Scientist: This site on structural protein P5 mixes charges of both signs with aromatic rings and exposed backbone. How can a nanobody satisfy them together?

The target is: MIPRGIRNNNPGNIRHGEKWQGLAKDQKDESFCTFETPEYGIRALCKIIKTYRNKYGLKTVKEIIDRFAPPVENDTKAYINHVANALDIEPTTEFDLNQDNLLILIKSIIKHENGIQPYSNETIIKGINMS

The starting nanobody is: QVQLQESGGGLVQAGGSLRLSCAASERIDDGYNLGWFRQAPGREREFLAQISWSDGSTYYAESVKDRTTISRDNAKNTVYLEMNNLNADDTGIYFCAAWDRFRSPGTSLAGYWGQGTQVTVSS

The predicted pose of the binder on its target:
Amino acid sequence: MIPRGIRNNNPGNIRHGEKWQGLAKDQKDESFCTFETPEYGIRALCKIIKTYRNKYGLKTVKEIIDRFAPPVENDTKAYINHVANALDIEPTTEFDLNQDNLLILIKSIIKHENGIQPYSNETIIKGINMS
Amino acid sequence: QVQLQESGGGLVQAGGSLRLSCAASERIDDGYNLGWFRQAPGREREFLAQISWSDGSTYYAESVKDRTTISRDNAKNTVYLEMNNLNADDTGIYFCAAWDRFRSPGTSLAGYWGQGTQVTVSS
């Protein structure tokens, strides 16, 4: 069974409310956006992460993931540790949103949100560059 | 981290009104929605109202919109819930919540939550 976020080309599971570039004409999911392509869904996720850093001053894995997936009986601590380990930094270390770091961060979020990370690096990088 | 504290609960007469407050521990940025939920005994948590911190726009559950007002005071980092014409079905624990506007608390309860304040409506 294909995970909901992958079916929606919305691997960040972003809810309705914003007029994102690349939204599909047919929005069949009541809760989550549907994008025309995965690159547009990844672009939106990347824009959110950049907004967190540039507008709200969230510069560490702990800060970003606490905002994106706050602790509510789920395992936000494990999420934070997984992402930080993938980046090879401590959860509280400030890091730059360069392409290498964004690639790792986005892959980790996609895996956590959907249970699988099915996209090539090329697809993810294209989404990053569109943001 | 956002910490939320509700106040203003207690015993209210049927037909009366309630006014609840929810103070946030830190300044709320414009990427948040804040809102109110309630939980009656033996029931699931029910959405009541939300307010966008960016522009103050509001949204209400259809079941309560005719008698409910959510408002905010940015300077006090506080959101308020007023509800009129109370009845016994309004008895429950009222929770304040804050969530990122791109991510909703929904049934996943993804968000920051207060401890809740009890409201009991007597006849």

Colleague: Structures and binding outcomes here are all computed predictions, not measurements. Numbering runs sequentially along each chain, without an antibody scheme. The binder's CDR1 loop meets target Lys55, Tyr56 and Arg67, while CDR3 spans helices and loops, including the stretch around target Arg15.

Scientist: Does the first step, p.Asp29Glu with p.Phe102Thr, bind more poorly than this baseline?

Colleague: Yes, far more poorly in the prediction, with no reliable placement. Binder Asp29 originally rests against target Tyr56 and pairs with Arg67, while binder Phe102 contacts target Glu18, Trp20 and Ile48. A longer acid or a missing ring could each spoil the fit.

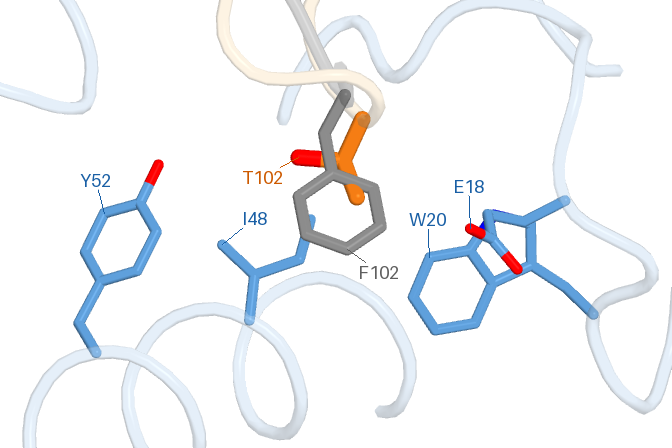
Binder p.Phe102Thr, with the old side chain gray, the new one orange, and target Glu18, Trp20, Ile48 and Tyr52 blue. The close-ups each come from a single predicted structure, whose polar contacts are dashed; the text follows the consensus of the predictions, so the two can differ.

Scientist: What do p.Asp30Asn and p.Gly31Leu mean for engagement?

Colleague: Much weaker predicted engagement, without a dependable pose. In the baseline, binder Asp30 forms a salt bridge with target Lys55, and both it and the Gly31 backbone hydrogen-bond to target Tyr56. Asparagine removes the charge, and leucine may crowd that close approach.

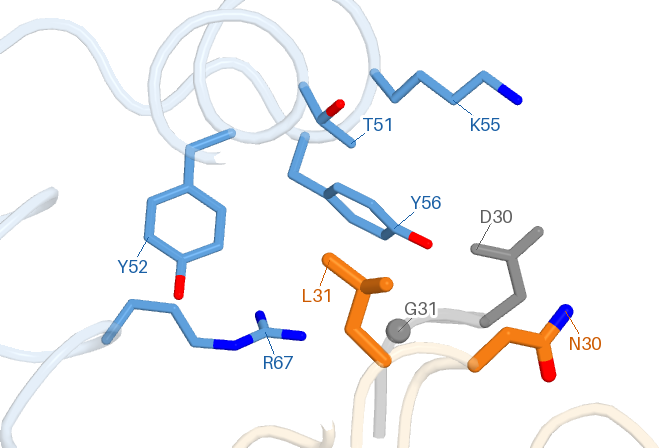
Binder p.Asp30Asn and p.Gly31Leu with target Tyr52, Lys55 and Tyr56.

Scientist: If we make p.Asp29Pro and p.Asp30Gly, do we lose affinity?

Colleague: Yes, predicted affinity falls. These positions lose their salt bridges to target Arg67 and Lys55, and hydrogen bonds disappear at binder Gly31, Phe102 and Arg103. A new bond from the Gly30 backbone to target Arg67 and extra Phe102 packing apparently cannot compensate.

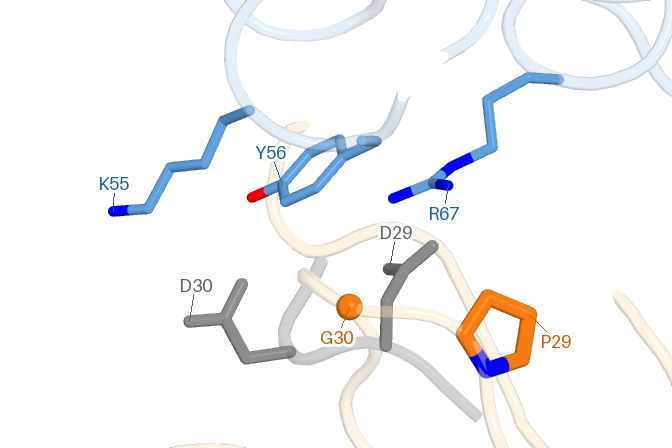
Binder p.Asp29Pro and p.Asp30Gly with target Lys55, Tyr56 and Arg67.

Scientist: How would you rate p.Gly31Pro with p.Arg103Lys?

Colleague: Strongly negative for predicted affinity, and the placement becomes uncertain. Binder Arg103 normally pairs with target Glu113 and hydrogen-bonds to the target backbone at Gly12, Asn13 and Phe68. Lysine keeps the charge but lacks arginine's broad array of donors, while proline restricts the backbone and removes its amide hydrogen. Either could be responsible.

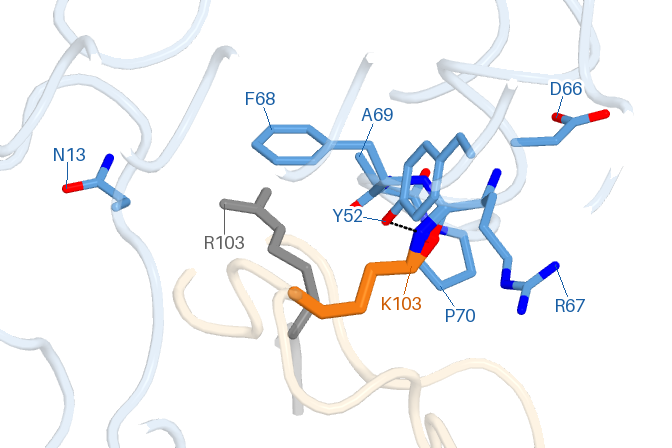
Binder p.Arg103Lys with target Asn13, Tyr52, Arg67 and Phe68.

Scientist: How do p.Pro105Ser and p.Tyr112Arg alter recognition?

Colleague: Predicted recognition improves, and this becomes the baseline. Binder Ser105 brushes target Arg15, where proline had no lasting contact. Binder Arg112 only grazes target Pro70 and Pro71, giving up tyrosine's packing on Pro70 and its bond to the Asp66 backbone. These contacts don't explain the gain, though removing proline might relax the loop.

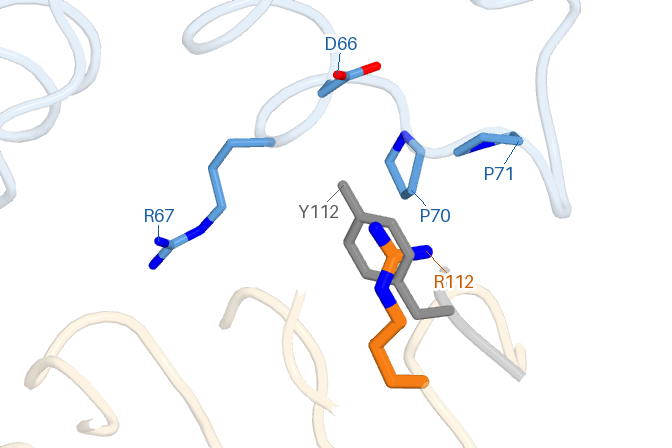
Binder p.Tyr112Arg with target Asp66, Arg67, Pro70 and Pro71.

Scientist: Is binding poorer with p.Phe102Ile and p.Arg103Tyr?

Colleague: Yes, it is predicted to be far poorer. Binder Ile102 still meets target Ile48 but loses Trp20 and the backbone bond to Arg15. Binder Tyr103 merely skims target Asn13, without arginine's salt bridge and hydrogen bonds. A neutral ring seems ill suited to that polar spot, although both mutations may contribute.

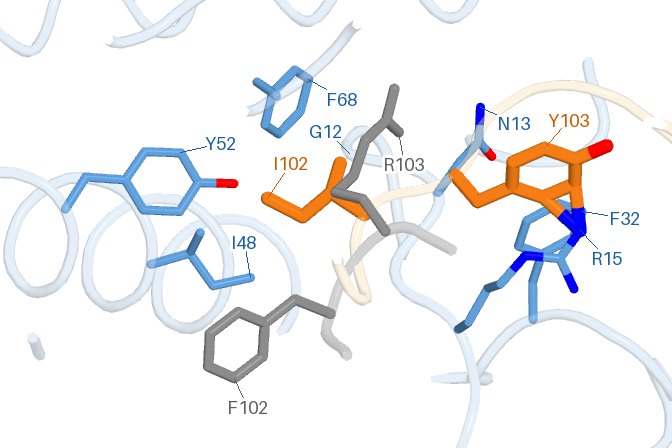
Binder p.Phe102Ile and p.Arg103Tyr with target Gly12, Asn13, Arg15, Ile48 and Phe68.

Scientist: What should I expect from p.Asp29Gly with p.Ser105Glu?

Colleague: Much weaker computed engagement, with no trustworthy pose. Glycine removes the binder side chain that meets target Tyr56 and Arg67. Glutamate replaces a serine lightly touching target Arg15, which sounds complementary, but its own effect can't be separated out.

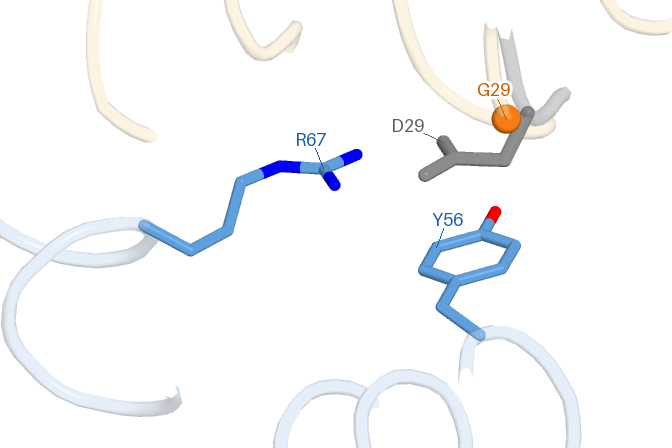
Binder p.Asp29Gly laid onto the earlier design's pose, with target Tyr56 and Arg67.

Scientist: Do p.Phe102Leu and p.Ser105Leu cost affinity?

Colleague: Yes, modelled affinity drops and the pose shifts. Binder Leu102 keeps target Ile48 and the backbone bond to Arg15, but loses Trp20, suggesting that it covers this patch less well than a ring. Binder Leu105 finds no stable partner, and the Arg103 backbone loses its bond to target Arg15.

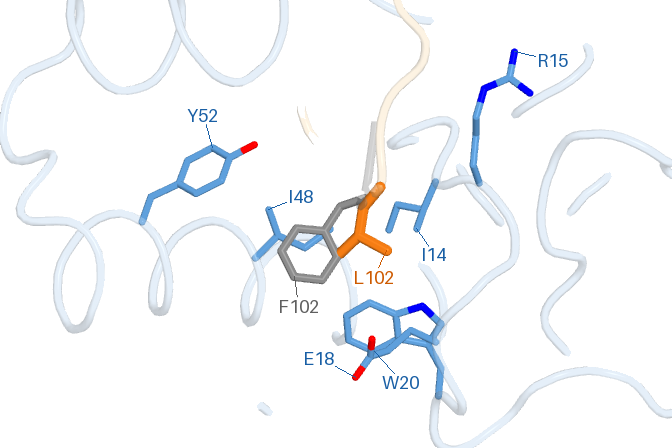
Binder p.Phe102Leu with target Arg15, Glu18, Trp20 and Ile48.

Scientist: Is p.Arg103Lys with p.Leu109Glu positive, negative or null?

Colleague: Negative, by the prediction. Binder Lys103 retains the salt bridge to target Glu113 and the bond to Gly12, but no longer bonds to the Asn13 and Phe68 backbone. Binder Glu109 replaces a lightly touching leucine and sits against target Glu73, where the like charges may repel.

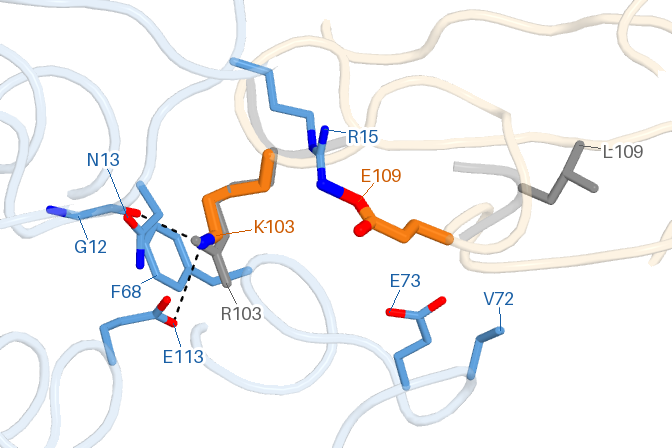
Binder p.Arg103Lys and p.Leu109Glu with target Gly12, Asn13, Phe68, Glu73 and Glu113.

Scientist: What happens to recognition with p.Asp30Glu and p.Arg101Asn?

Colleague: It worsens greatly in the prediction. Binder Glu30 still pairs with target Lys55 but loses Tyr56, and binder Asn101 gives up the salt bridge to target Glu18. Those losses appear to outweigh new contacts from binder Gly31 to target Arg67 and binder Phe102 to target Tyr52.

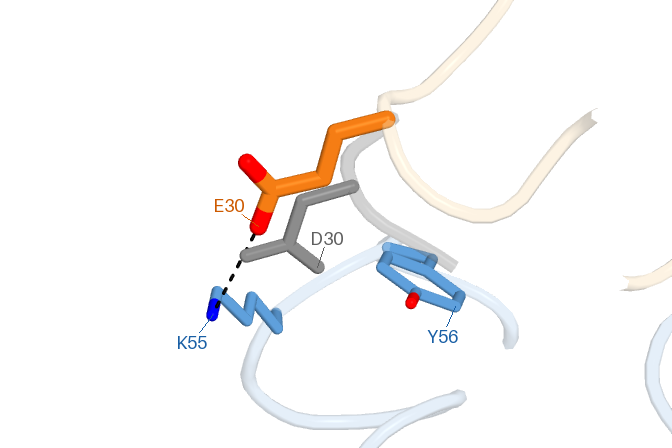
Binder p.Asp30Glu with target Lys55 and Tyr56.

Scientist: Would p.Ser108Glu with p.Leu109Gly bind less well than the baseline?

Colleague: No, it is predicted to bind more strongly, and both mutations join the baseline. Binder position 108 trades a hydrogen bond to target Glu73 for a salt bridge to Arg15 and a hydrogen bond to Ser31. Binder Gly109 drops leucine's faint contacts with target Val72 and Glu73. The new charge pair plausibly helps, perhaps aided by glycine's flexibility, but neither mutation is tested alone.

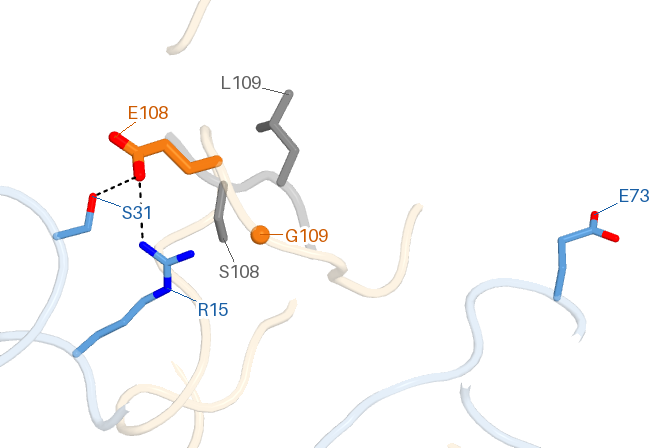
Binder p.Ser108Glu and p.Leu109Gly with target Arg15, Ser31 and Glu73.

Scientist: What is the forecast for p.Ser104Arg with p.Ala110Met?

Colleague: Far weaker engagement is expected. Binder position 104 keeps a glancing contact with target Arg15 and loses one with Pro70, while binder 110 shifts its light touch from target Val72 to Glu73. That hardly explains so large a drop. Added bulk, or positive charge near Arg15, might matter.

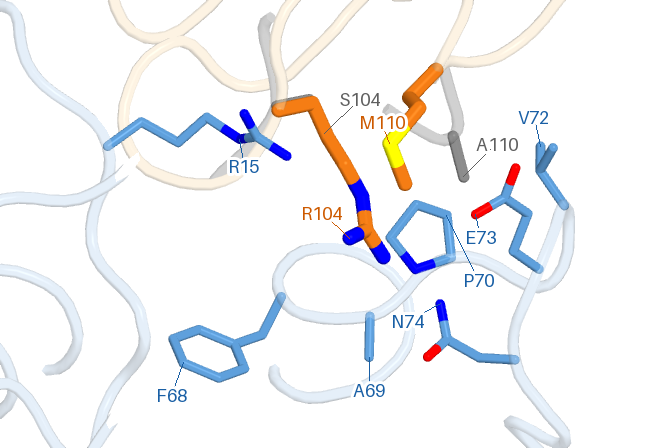
Binder p.Ser104Arg and p.Ala110Met with target Arg15, Pro70, Val72 and Glu73.

Scientist: Do we lose affinity in the step with p.Ser54Phe and p.Arg112Tyr?

Colleague: No, predicted affinity is about the same, and the baseline stays. Binder Phe54 grazes target Lys55, where serine had no steady contact. Binder Tyr112 brushes only target Pro70, while arginine also skims Asp66 and Pro71, and binder Asp100 loses its packing against target Tyr52. This hints that Arg112 is dispensable, unless Phe54 masks a loss.

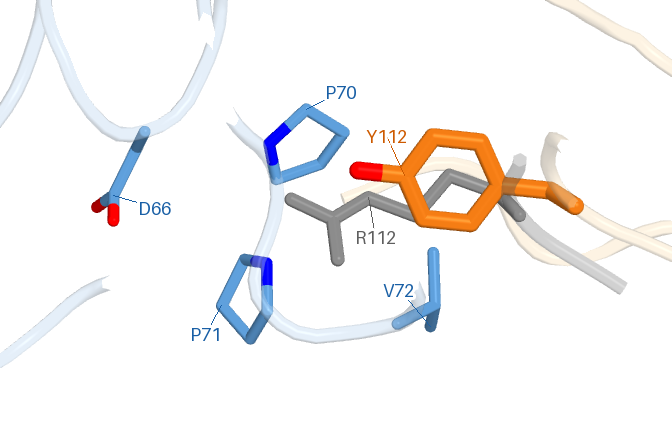
Binder p.Arg112Tyr with target Asp66, Pro70, Pro71 and Val72.

Scientist: How do p.Asp30Ser and p.Gly31Glu rate?

Colleague: Strongly negative for computed affinity, with no convincing bound arrangement. Serine lacks the charge that pairs binder Asp30 with target Lys55. An acid next door apparently cannot substitute, and its side chain may obstruct the backbone's approach to target Tyr56.

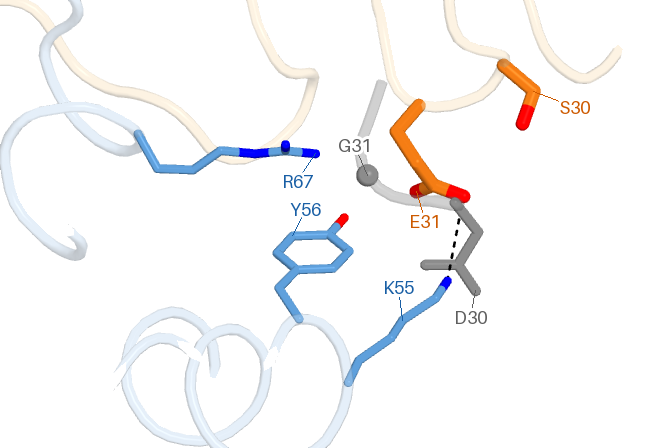
Binder p.Asp30Ser and p.Gly31Glu with target Lys55, Tyr56 and Arg67.

Scientist: How does recognition respond to p.Asp30Thr and p.Ser105Asp?

Colleague: Modelled recognition worsens. Binder Thr30 keeps the hydrogen bond to target Tyr56 but loses the packing there and the Lys55 salt bridge. Binder Asp105 turns serine's packing against target Arg15 into a salt bridge, while binder Glu108 loses both Arg15 and target Ser31. The two acids may compete for one partner.

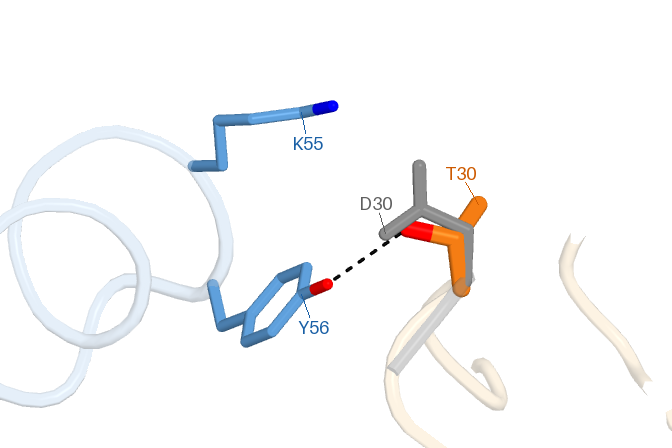
Binder p.Asp30Thr with target Lys55 and Tyr56.

Scientist: Which design comes out best overall?

Colleague: The one carrying p.Pro105Ser, p.Ser108Glu, p.Leu109Gly and p.Tyr112Arg. It is predicted to be far better than the start, with a confidently modelled interface.

Its sequence is: QVQLQESGGGLVQAGGSLRLSCAASERIDDGYNLGWFRQAPGREREFLAQISWSDGSTYYAESVKDRTTISRDNAKNTVYLEMNNLNADDTGIYFCAAWDRFRSSGTEGAGRWGQGTQVTVSS

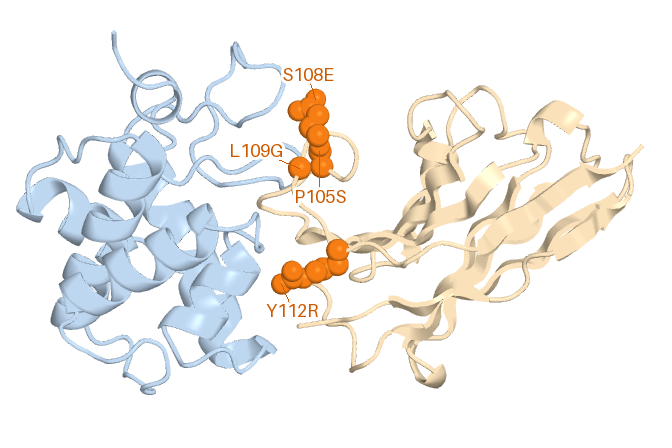
The whole final complex, with the target pale blue, the binder pale orange and side chains that differ from the start as orange spheres.

Scientist: So what does this target want from a binder?

Colleague: The mutations come in pairs, so preferences at single positions are inferences. In CDR1, the predictions favor short acids, Asp29 and Asp30, facing target Arg67 and Lys55, with binder Gly31 close to target Tyr56. Binder Tyr32 and Asp100 also engage Arg67, though neither is varied.

In CDR3, they favor Arg101 for target Glu18, an aromatic Phe102 for target Trp20 and Ile48, and Arg103 for target Glu113 and the nearby backbone. The gains come from changes beyond this core, leaving a small Ser105 and an acidic Glu108 beside target Arg15, followed by a flexible Gly109. They argue against neutralising or lengthening the CDR1 acids, replacing Gly31, removing the ring at 102 or the arginine at 103, enlarging 104 and 110 together, and placing an acid against target Glu73.